Side-chain replacements in a minibinder against Cas6

Target, the CRISPR-associated endoribonuclease Cas6 from Actinomycetes (possibly a single domain): MFPQARRMRGKYAAGGAGHGEFGSPLPELVQALALHFMNPAHSVLDWGGVALQVGSVTVQQAPSFTAGRARLRTVNPLHLSEYKQPEPGGEHTAVRALLPEDPAYPVALERNLNRRAETFGQDPGITVEGITWVGVRRTFRVSGQGHSGRRTGAPVEIELTGSSGALSALWSAGLGQQTGAGFGWVAA

Starting binder, 65 residues: MSDPKRVVVSLEPPDPDAPPPDDLERQFEIYKRLIREFSRDVDYTPDELLDAIQFRMTFERRRRR

In silico complex, binder last:
């Protein structure tokens, strides 16, 4: 990301097309999403007051993970949070972001990935074998409903083992929390 | 066997000079609105869809044109 491009963000999109990308491990949702945007009633997307015209709609397949092994890199930061139990007499449990340098991060990440795989009907036998790269930490405010929440994470590349179905689901659903906001988006 | 797992929608501004939103903060707000509208087409609640669908916006930069 170029610094000038960030300060000219409105202008850098002025002459170019954009892409909305939706991923899901549930084939019926992928089909329904494609049909939704092909419907003329949904041919305009309101992007923060800017009307974007839907052009083409295409459907893509996930990579094969038949070896039960994957090296996945996130394009956007991977967000994980934890509840921290206060001492007796404290007010309430705090929620904070976990970062790759935290000792709890690998266990929390593995737990998150297994929970997500189970949510999508896949085997929860996922192991995080290692974190092979860590990108620049970023903090974003995500909210639009009169609430603002800070979300911190770093892009990562991780090595995973698991069933081919679980790995495919994770590729499709994204890694970590807040994947709907684009966190944890896995590179193709 | 692999099933289709991503939908890519091309998006064109109505005015090439109009500024779009440009960061993850706006993606989550807009994603929630899309999910609410989309939930009318399927037998899932908006909360269920937020767990099951990931979303990302990417815009081309002018300097590449």
């Amino acid at each position: 990301m170029f610094p000038q491009a960030r300060r000219m963000r409105g202008k850098y999109a002025a002459g170019g097309a954009g892409h909305g990308e939706f991923g899901s491990p549930l084939p019926e949702l992928v089909q329904a999403l494609a049909l939704h945007f092909m419907n003329p009633a949904h041919s305009v997307l309101d992007w923060g007051g800017v009307a974007l015209q839907v052009g083409s709609v295409t459907v893509q397949q996930a990579p094969s993970f038949t070896a039960g092994r994957a090296r996945l890199r996130t394009v956007n930061p991977l967000h994980l949070s934890e509840y921290k139990q206060p001492e007796p007499g404290g007010e309430h449990t705090a929620v904070r972001a976990l970062l790759p340098e935290d000792p709890a991060y690998p266990v929390a990440l593995e737990r998150n990935l297994n929970r997500r795989a189970e949510t999508f009907g896949q085997d929860p036998g996922i192991t995080v074998e290692g974190i092979t790269w860590v990108g620049v930490r970023r903090t974003f405010r995500v909210s639009g409903q009169g609430h603002s929440g800070r979300r911190t994470g770093a892009p990562v590349e991780i090595e995973l083992t698991g069933s081919s179905g679980a790995l495919s689901a994770l590729w499709s659903a994204g890694l970590g929390q807040q994947t709907g906001a684009g966190f944890g988006w896995v590179a193709a | 066997m692999s099933d289709p797992k991503r939908v890519v929608v091309s998006l064109e501004p109505p005015d090439p000079d109009a500024p779009p939103p440009d960061d993850l903060e706006r993606q989550f707000e807009i994603y929630k609105r899309l999910i609410r509208e989309f939930s009318r087409d399927v037998d899932y609640t908006p909360d269920e869809l937020l767990d099951a669908i990931q979303f990302r916006m990417t815009f081309e930069r002018r300097r590449r044109r």

The binder's first strand runs between target segments G18 to S24 and Q53 to Q60, and its second strand pairs with the other side of the G18 segment. Its helices lie against the target's helix around L29 and L33, and near target W47 and F140. Every structure and outcome here is a computed prediction, untested by experiment. Each round makes one replacement in the running best, initially the starting binder.

1. D to E at position 41. This aspartate in the binder's first helix hydrogen-bonds to target H36. Would I regret ordering this replacement? Prediction: No, modelled binding improves. Glutamate keeps that bond, rests against target H36 and adds a hydrogen bond to target H42. Its extra methylene probably gives the same charge a better reach. This becomes the running best.

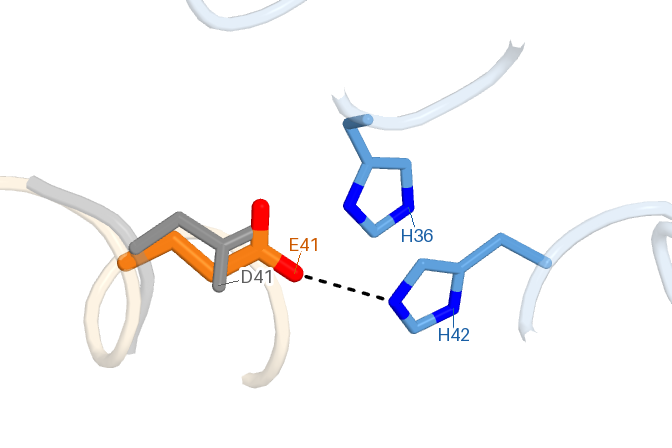
D to E at position 41 beside target H36 and H42, with the old side chain gray, the new one orange and target residues blue. The close-ups each come from a single predicted structure, whose polar contacts are dashed; a bond that most other predictions lack is treated as absent in the text.

2. R to I at position 56. This second-strand arginine pairs its backbone with target E21, forms a salt bridge to it and touches target W185. Is the variant expected to attach better? Prediction: No, it attaches less well. Isoleucine keeps the backbone pairing and touches both residues, but has no charge to offer the glutamate. Losing the salt bridge is the likely cost.

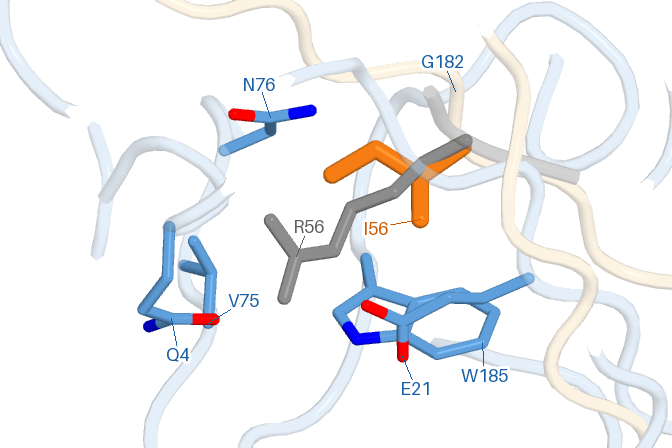
R to I at position 56, with target E21, V75 and W185.

3. R to H at position 6. This first-strand arginine pairs with target Q60, lies against target W171 and W185, and hydrogen-bonds to the backbone of target W171 and V186. What is the likely effect? Prediction: A large loss in modelled binding. Histidine retains the pairing and tryptophan contacts and also touches target G23 and S172, but the bonds to W171 and V186 disappear. It is probably too short to make them.

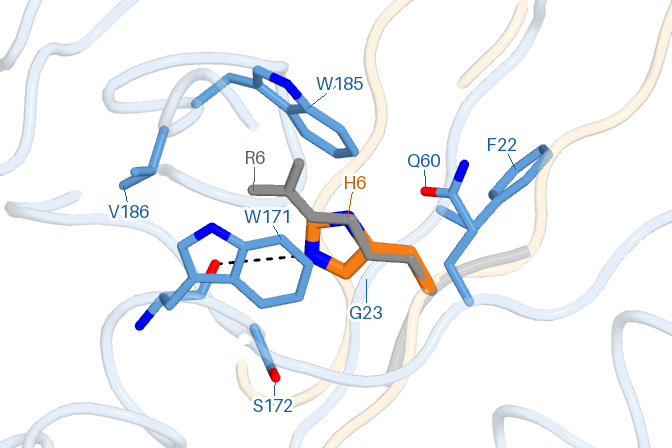
R to H at position 6, with target Q60, W171, W185 and V186.

4. R to Q at position 6. The running best still has arginine here, bonded to the backbone of target W171 and V186. Would glutamine be expected to raise or lower binding? Prediction: Lower it, by a wide margin. Like histidine, glutamine stays paired with target Q60 and touches the tryptophans, yet misses those bonds. Together, the variants suggest that this site needs arginine's long reach and charged, hydrogen-donating tip.

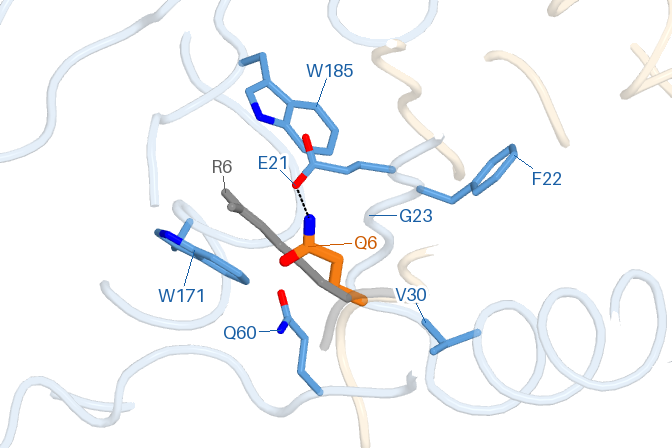
R to Q at position 6, with target Q60, W171 and W185.

5. A to L at position 52. This alanine in the binder's second helix makes a backbone hydrogen bond to target S24. Does leucine push predicted affinity up or down? Prediction: Neither, it seems. The bond survives and leucine reaches target L26, L29 and F120. Losses elsewhere, including the salt bridge from binder E25 to target R141, may offset the added hydrophobic contact. Alanine stays.

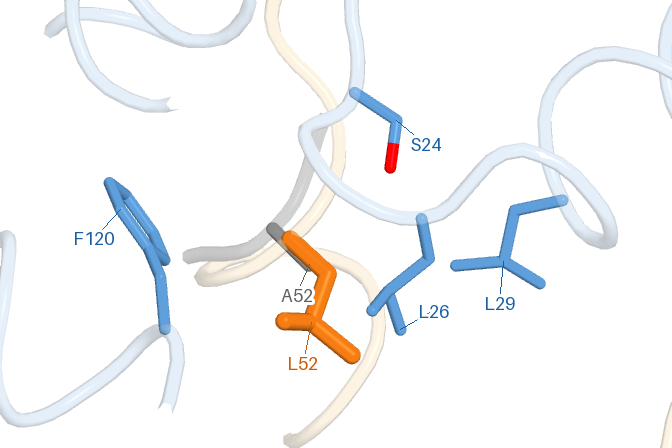
A to L at position 52, with target S24, L26, L29 and F120.

6. I to Q at position 53. This isoleucine, in the loop before the binder's second strand, nestles against target F22, L29 and L33. True or false: the variant would outperform the running best in modelled binding. Prediction: False, it would fall far short. The binder can no longer be placed reliably, so no new contacts can be described. A polar amide probably suits this oily patch poorly.

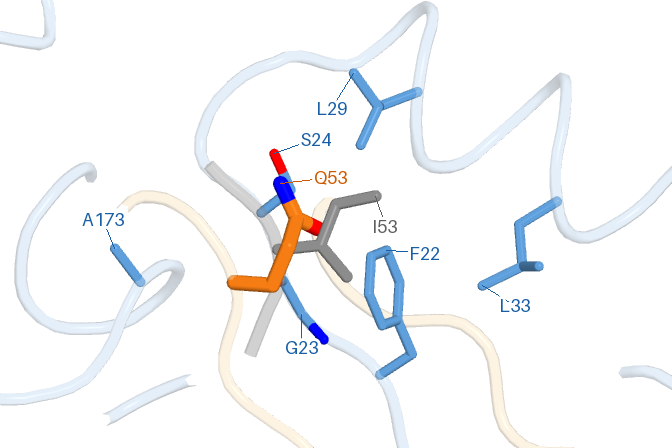
I to Q at position 53, with target F22, L29 and L33.

7. Q to N at position 54. This glutamine opens the second strand, pairing with target G23, touching target A173, T179 and W185, and hydrogen-bonding to the backbone of target W171 and S172. Is asparagine an order I would regret? Prediction: No, computed binding improves greatly. The pairing holds, but the amide now bonds to the backbone of target T179 and F183 instead. The shorter side chain seems to fit this target loop better. This becomes the running best, with E41 retained.

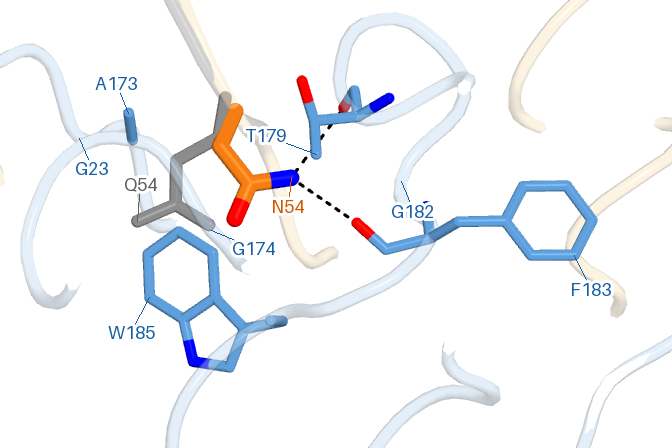
Q to N at position 54, with target G23, A173, T179, F183 and W185.

8. I to R at position 53. In the updated running best, this loop isoleucine touches target L29 and L33. Does arginine make the modelled binder attach better? Prediction: No, far less well. As with glutamine, no dependable bound arrangement emerges. Both results suggest that the target's leucines need a hydrophobic partner, and that burying a polar or charged group here is costly.

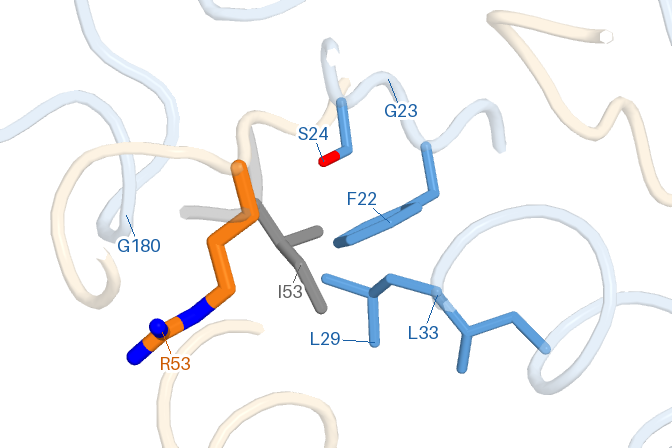
I to R at position 53, with target F22, L29 and L33.

9. V to W at position 7. This first-strand valine pairs with target F22 and sits against target V30, L33 and A34. What effect is likely? Prediction: A large drop in computed binding. Tryptophan spreads to target V57, T58 and V59 and hydrogen-bonds to the backbone of target V30, while binder K5 loses its pairing with target Q60. The bulky ring probably crowds the site and disturbs the neighbouring strands.

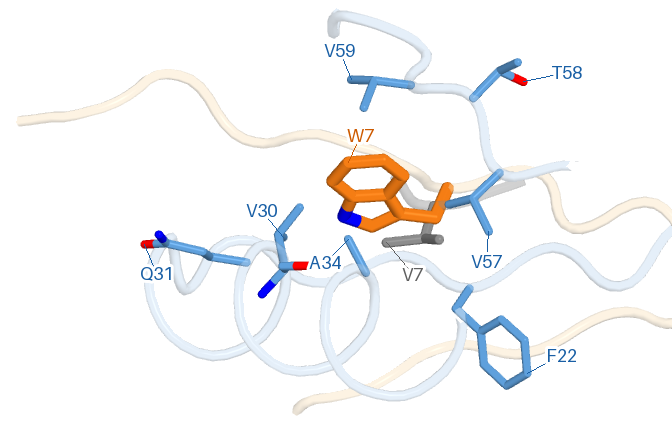
V to W at position 7, with target F22, V30, A34, V57 and V59.

10. F to I at position 38. This first-helix phenylalanine covers target A32, L33 and H36. Relative to the running best, should isoleucine raise or lower predicted binding? Prediction: Lower it sharply, most likely. Isoleucine touches the same residues, but binder E41 loses its bond to target H42 and its close fit against target H36. The flat ring may fill this surface better and help position E41.

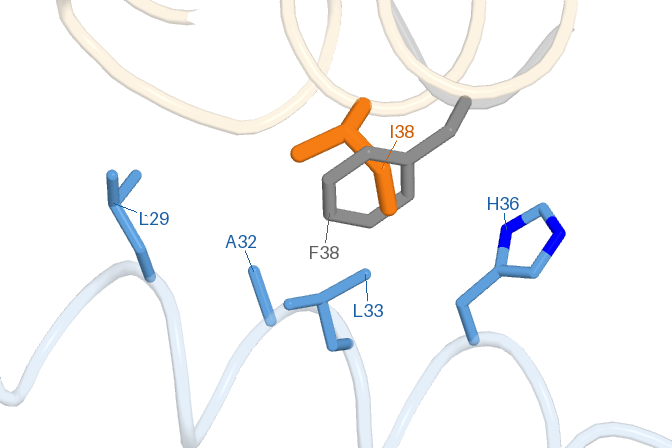
F to I at position 38, with target A32, L33 and H36.

11. S to G at position 2. Near the binder's N terminus, this serine touches target Q61 and makes a backbone hydrogen bond to it. In your opinion, does computed affinity go up or down? Prediction: In neither direction. Glycine only grazes Q61, suggesting that this peripheral contact contributes little. Serine stays.

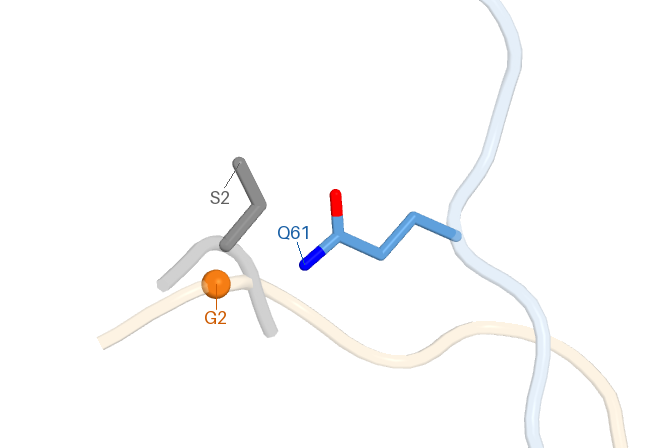
S to G at position 2, with target Q61.

12. S to A at position 10. This first-strand serine pairs with target G55 and S56, and its hydroxyl adds hydrogen bonds to them. True or false: alanine would beat the running best in predicted binding. Prediction: False, the two would roughly tie. Alanine gives up the hydroxyl's bonds but keeps the pairing and touches target G55. The backbone apparently does the important work here. Serine is kept.

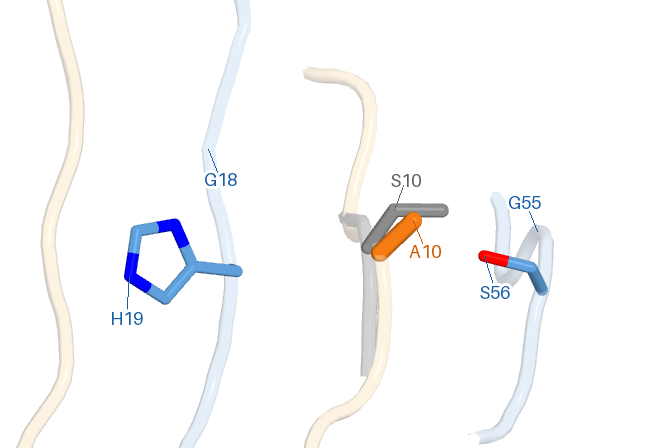
S to A at position 10, with target G55 and S56.

13. V to I at position 8. This first-strand valine pairs with target T58 and touches target E21 and Q60. Would I regret ordering isoleucine? Prediction: Not really, modelled binding is about unchanged. The same contacts persist. Both side chains are beta-branched and suit a strand, and the extra carbon seems to add little. Valine stays.

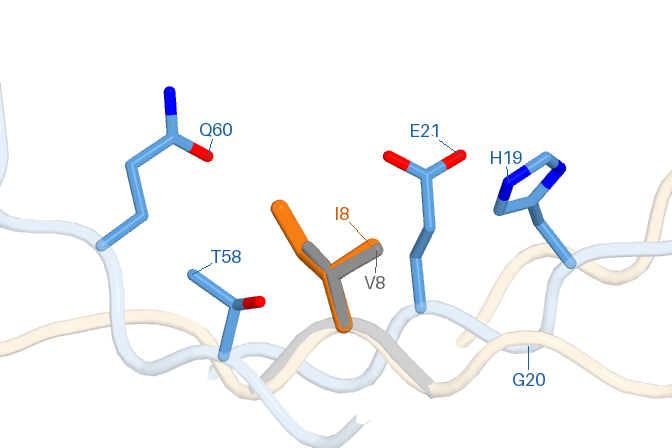
V to I at position 8, with target E21, T58 and Q60.

14. P to E at position 4. Just before the first strand, this proline leans on target V30 and V59. Is the variant predicted to attach better than before? Prediction: No, about as before. Glutamate keeps only the V59 contact, while binder D3 gains backbone pairing with target A62. These small changes may cancel. Proline stays.

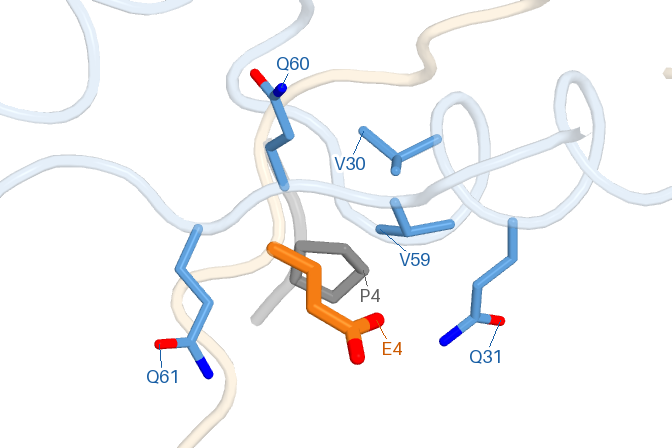
P to E at position 4, with target V30 and V59.

15. R to M at position 65. The binder's C-terminal arginine has no lasting contact with the target. What is the likely effect? Prediction: No real change in computed binding. Methionine finds no stable partner either, which probably explains why the lost charge matters so little. Arginine stays.

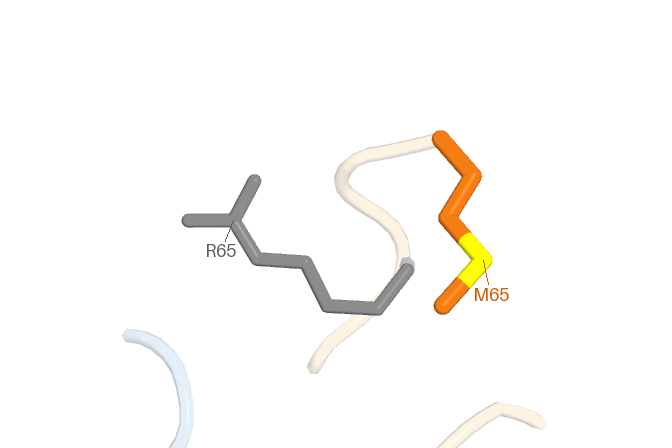
R to M at position 65, with the old binder laid onto the new pose and no target residue close enough to draw.

16. T to E at position 58. This second-strand threonine pairs its backbone with target H19. Would glutamate be expected to raise or lower binding? Prediction: Lower it substantially. Glutamate keeps the pairing and touches H19, while binder P13 loses target L52 and binder F59 loses target W47. These contacts do not clearly explain so large a drop. Glutamate's weaker strand preference, or repulsion from nearby target E21, may contribute.

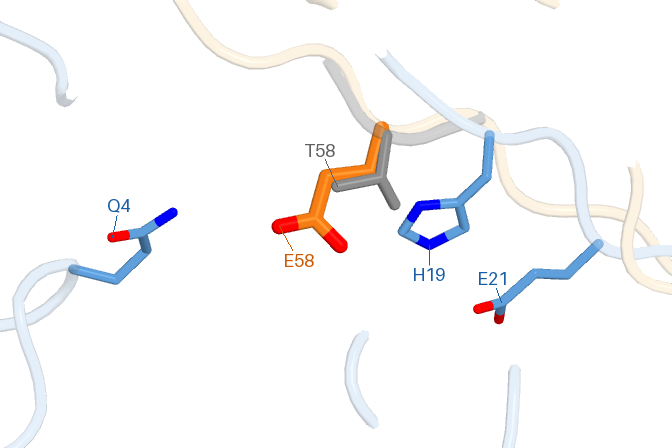
T to E at position 58, with target H19 and E21.

17. V to L at position 9. This first-strand valine pairs with target G20 and touches target F37 and V54. Does leucine move predicted affinity up or down? Prediction: Neither way, it seems. Leucine keeps the pairing and F37, trading V54 for target F22 and V57. This hydrophobic site appears to accept either shape. Valine stays.

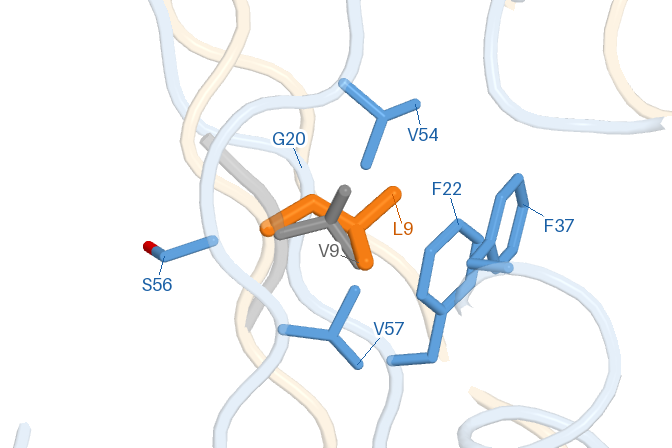
V to L at position 9, with target G20, F22, F37, V54 and V57.

The best design overall comes from round 7 and carries D to E at position 41 and Q to N at position 54. Its interface is modelled with confidence, and it is predicted to bind far better than the starting binder.

Final binder: MSDPKRVVVSLEPPDPDAPPPDDLERQFEIYKRLIREFSREVDYTPDELLDAINFRMTFERRRRR

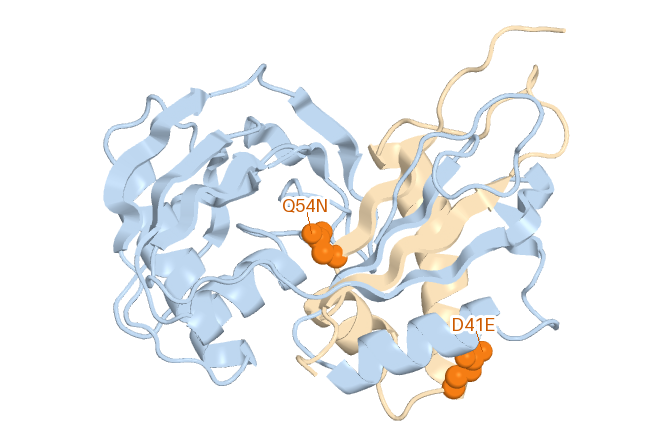
The whole final complex, with the target pale blue, the binder pale orange and the changed side chains at positions 41 and 54 as orange spheres.

For this target, the predictions favor paired strands supported by polar side chains of the right length. On the binder, that means arginine at 6 for the backbone of target W171 and V186, asparagine at 54 for the backbone of target T179 and F183, glutamate at 41 for target H36 and H42, and arginine at 56 for target E21. Against the target helix containing L33, they favor a compact valine at binder position 7, an aromatic ring at 38 and a hydrophobic isoleucine at 53. Binder positions 2, 4, 8, 9, 10, 52 and 65 tolerate the replacements tried, with no predicted gain.

The predictions argue against shortening binder R6, removing the charge at 56, putting polar or charged groups at 53, crowding position 7, exchanging the ring at 38 for isoleucine, and replacing threonine with glutamate at 58.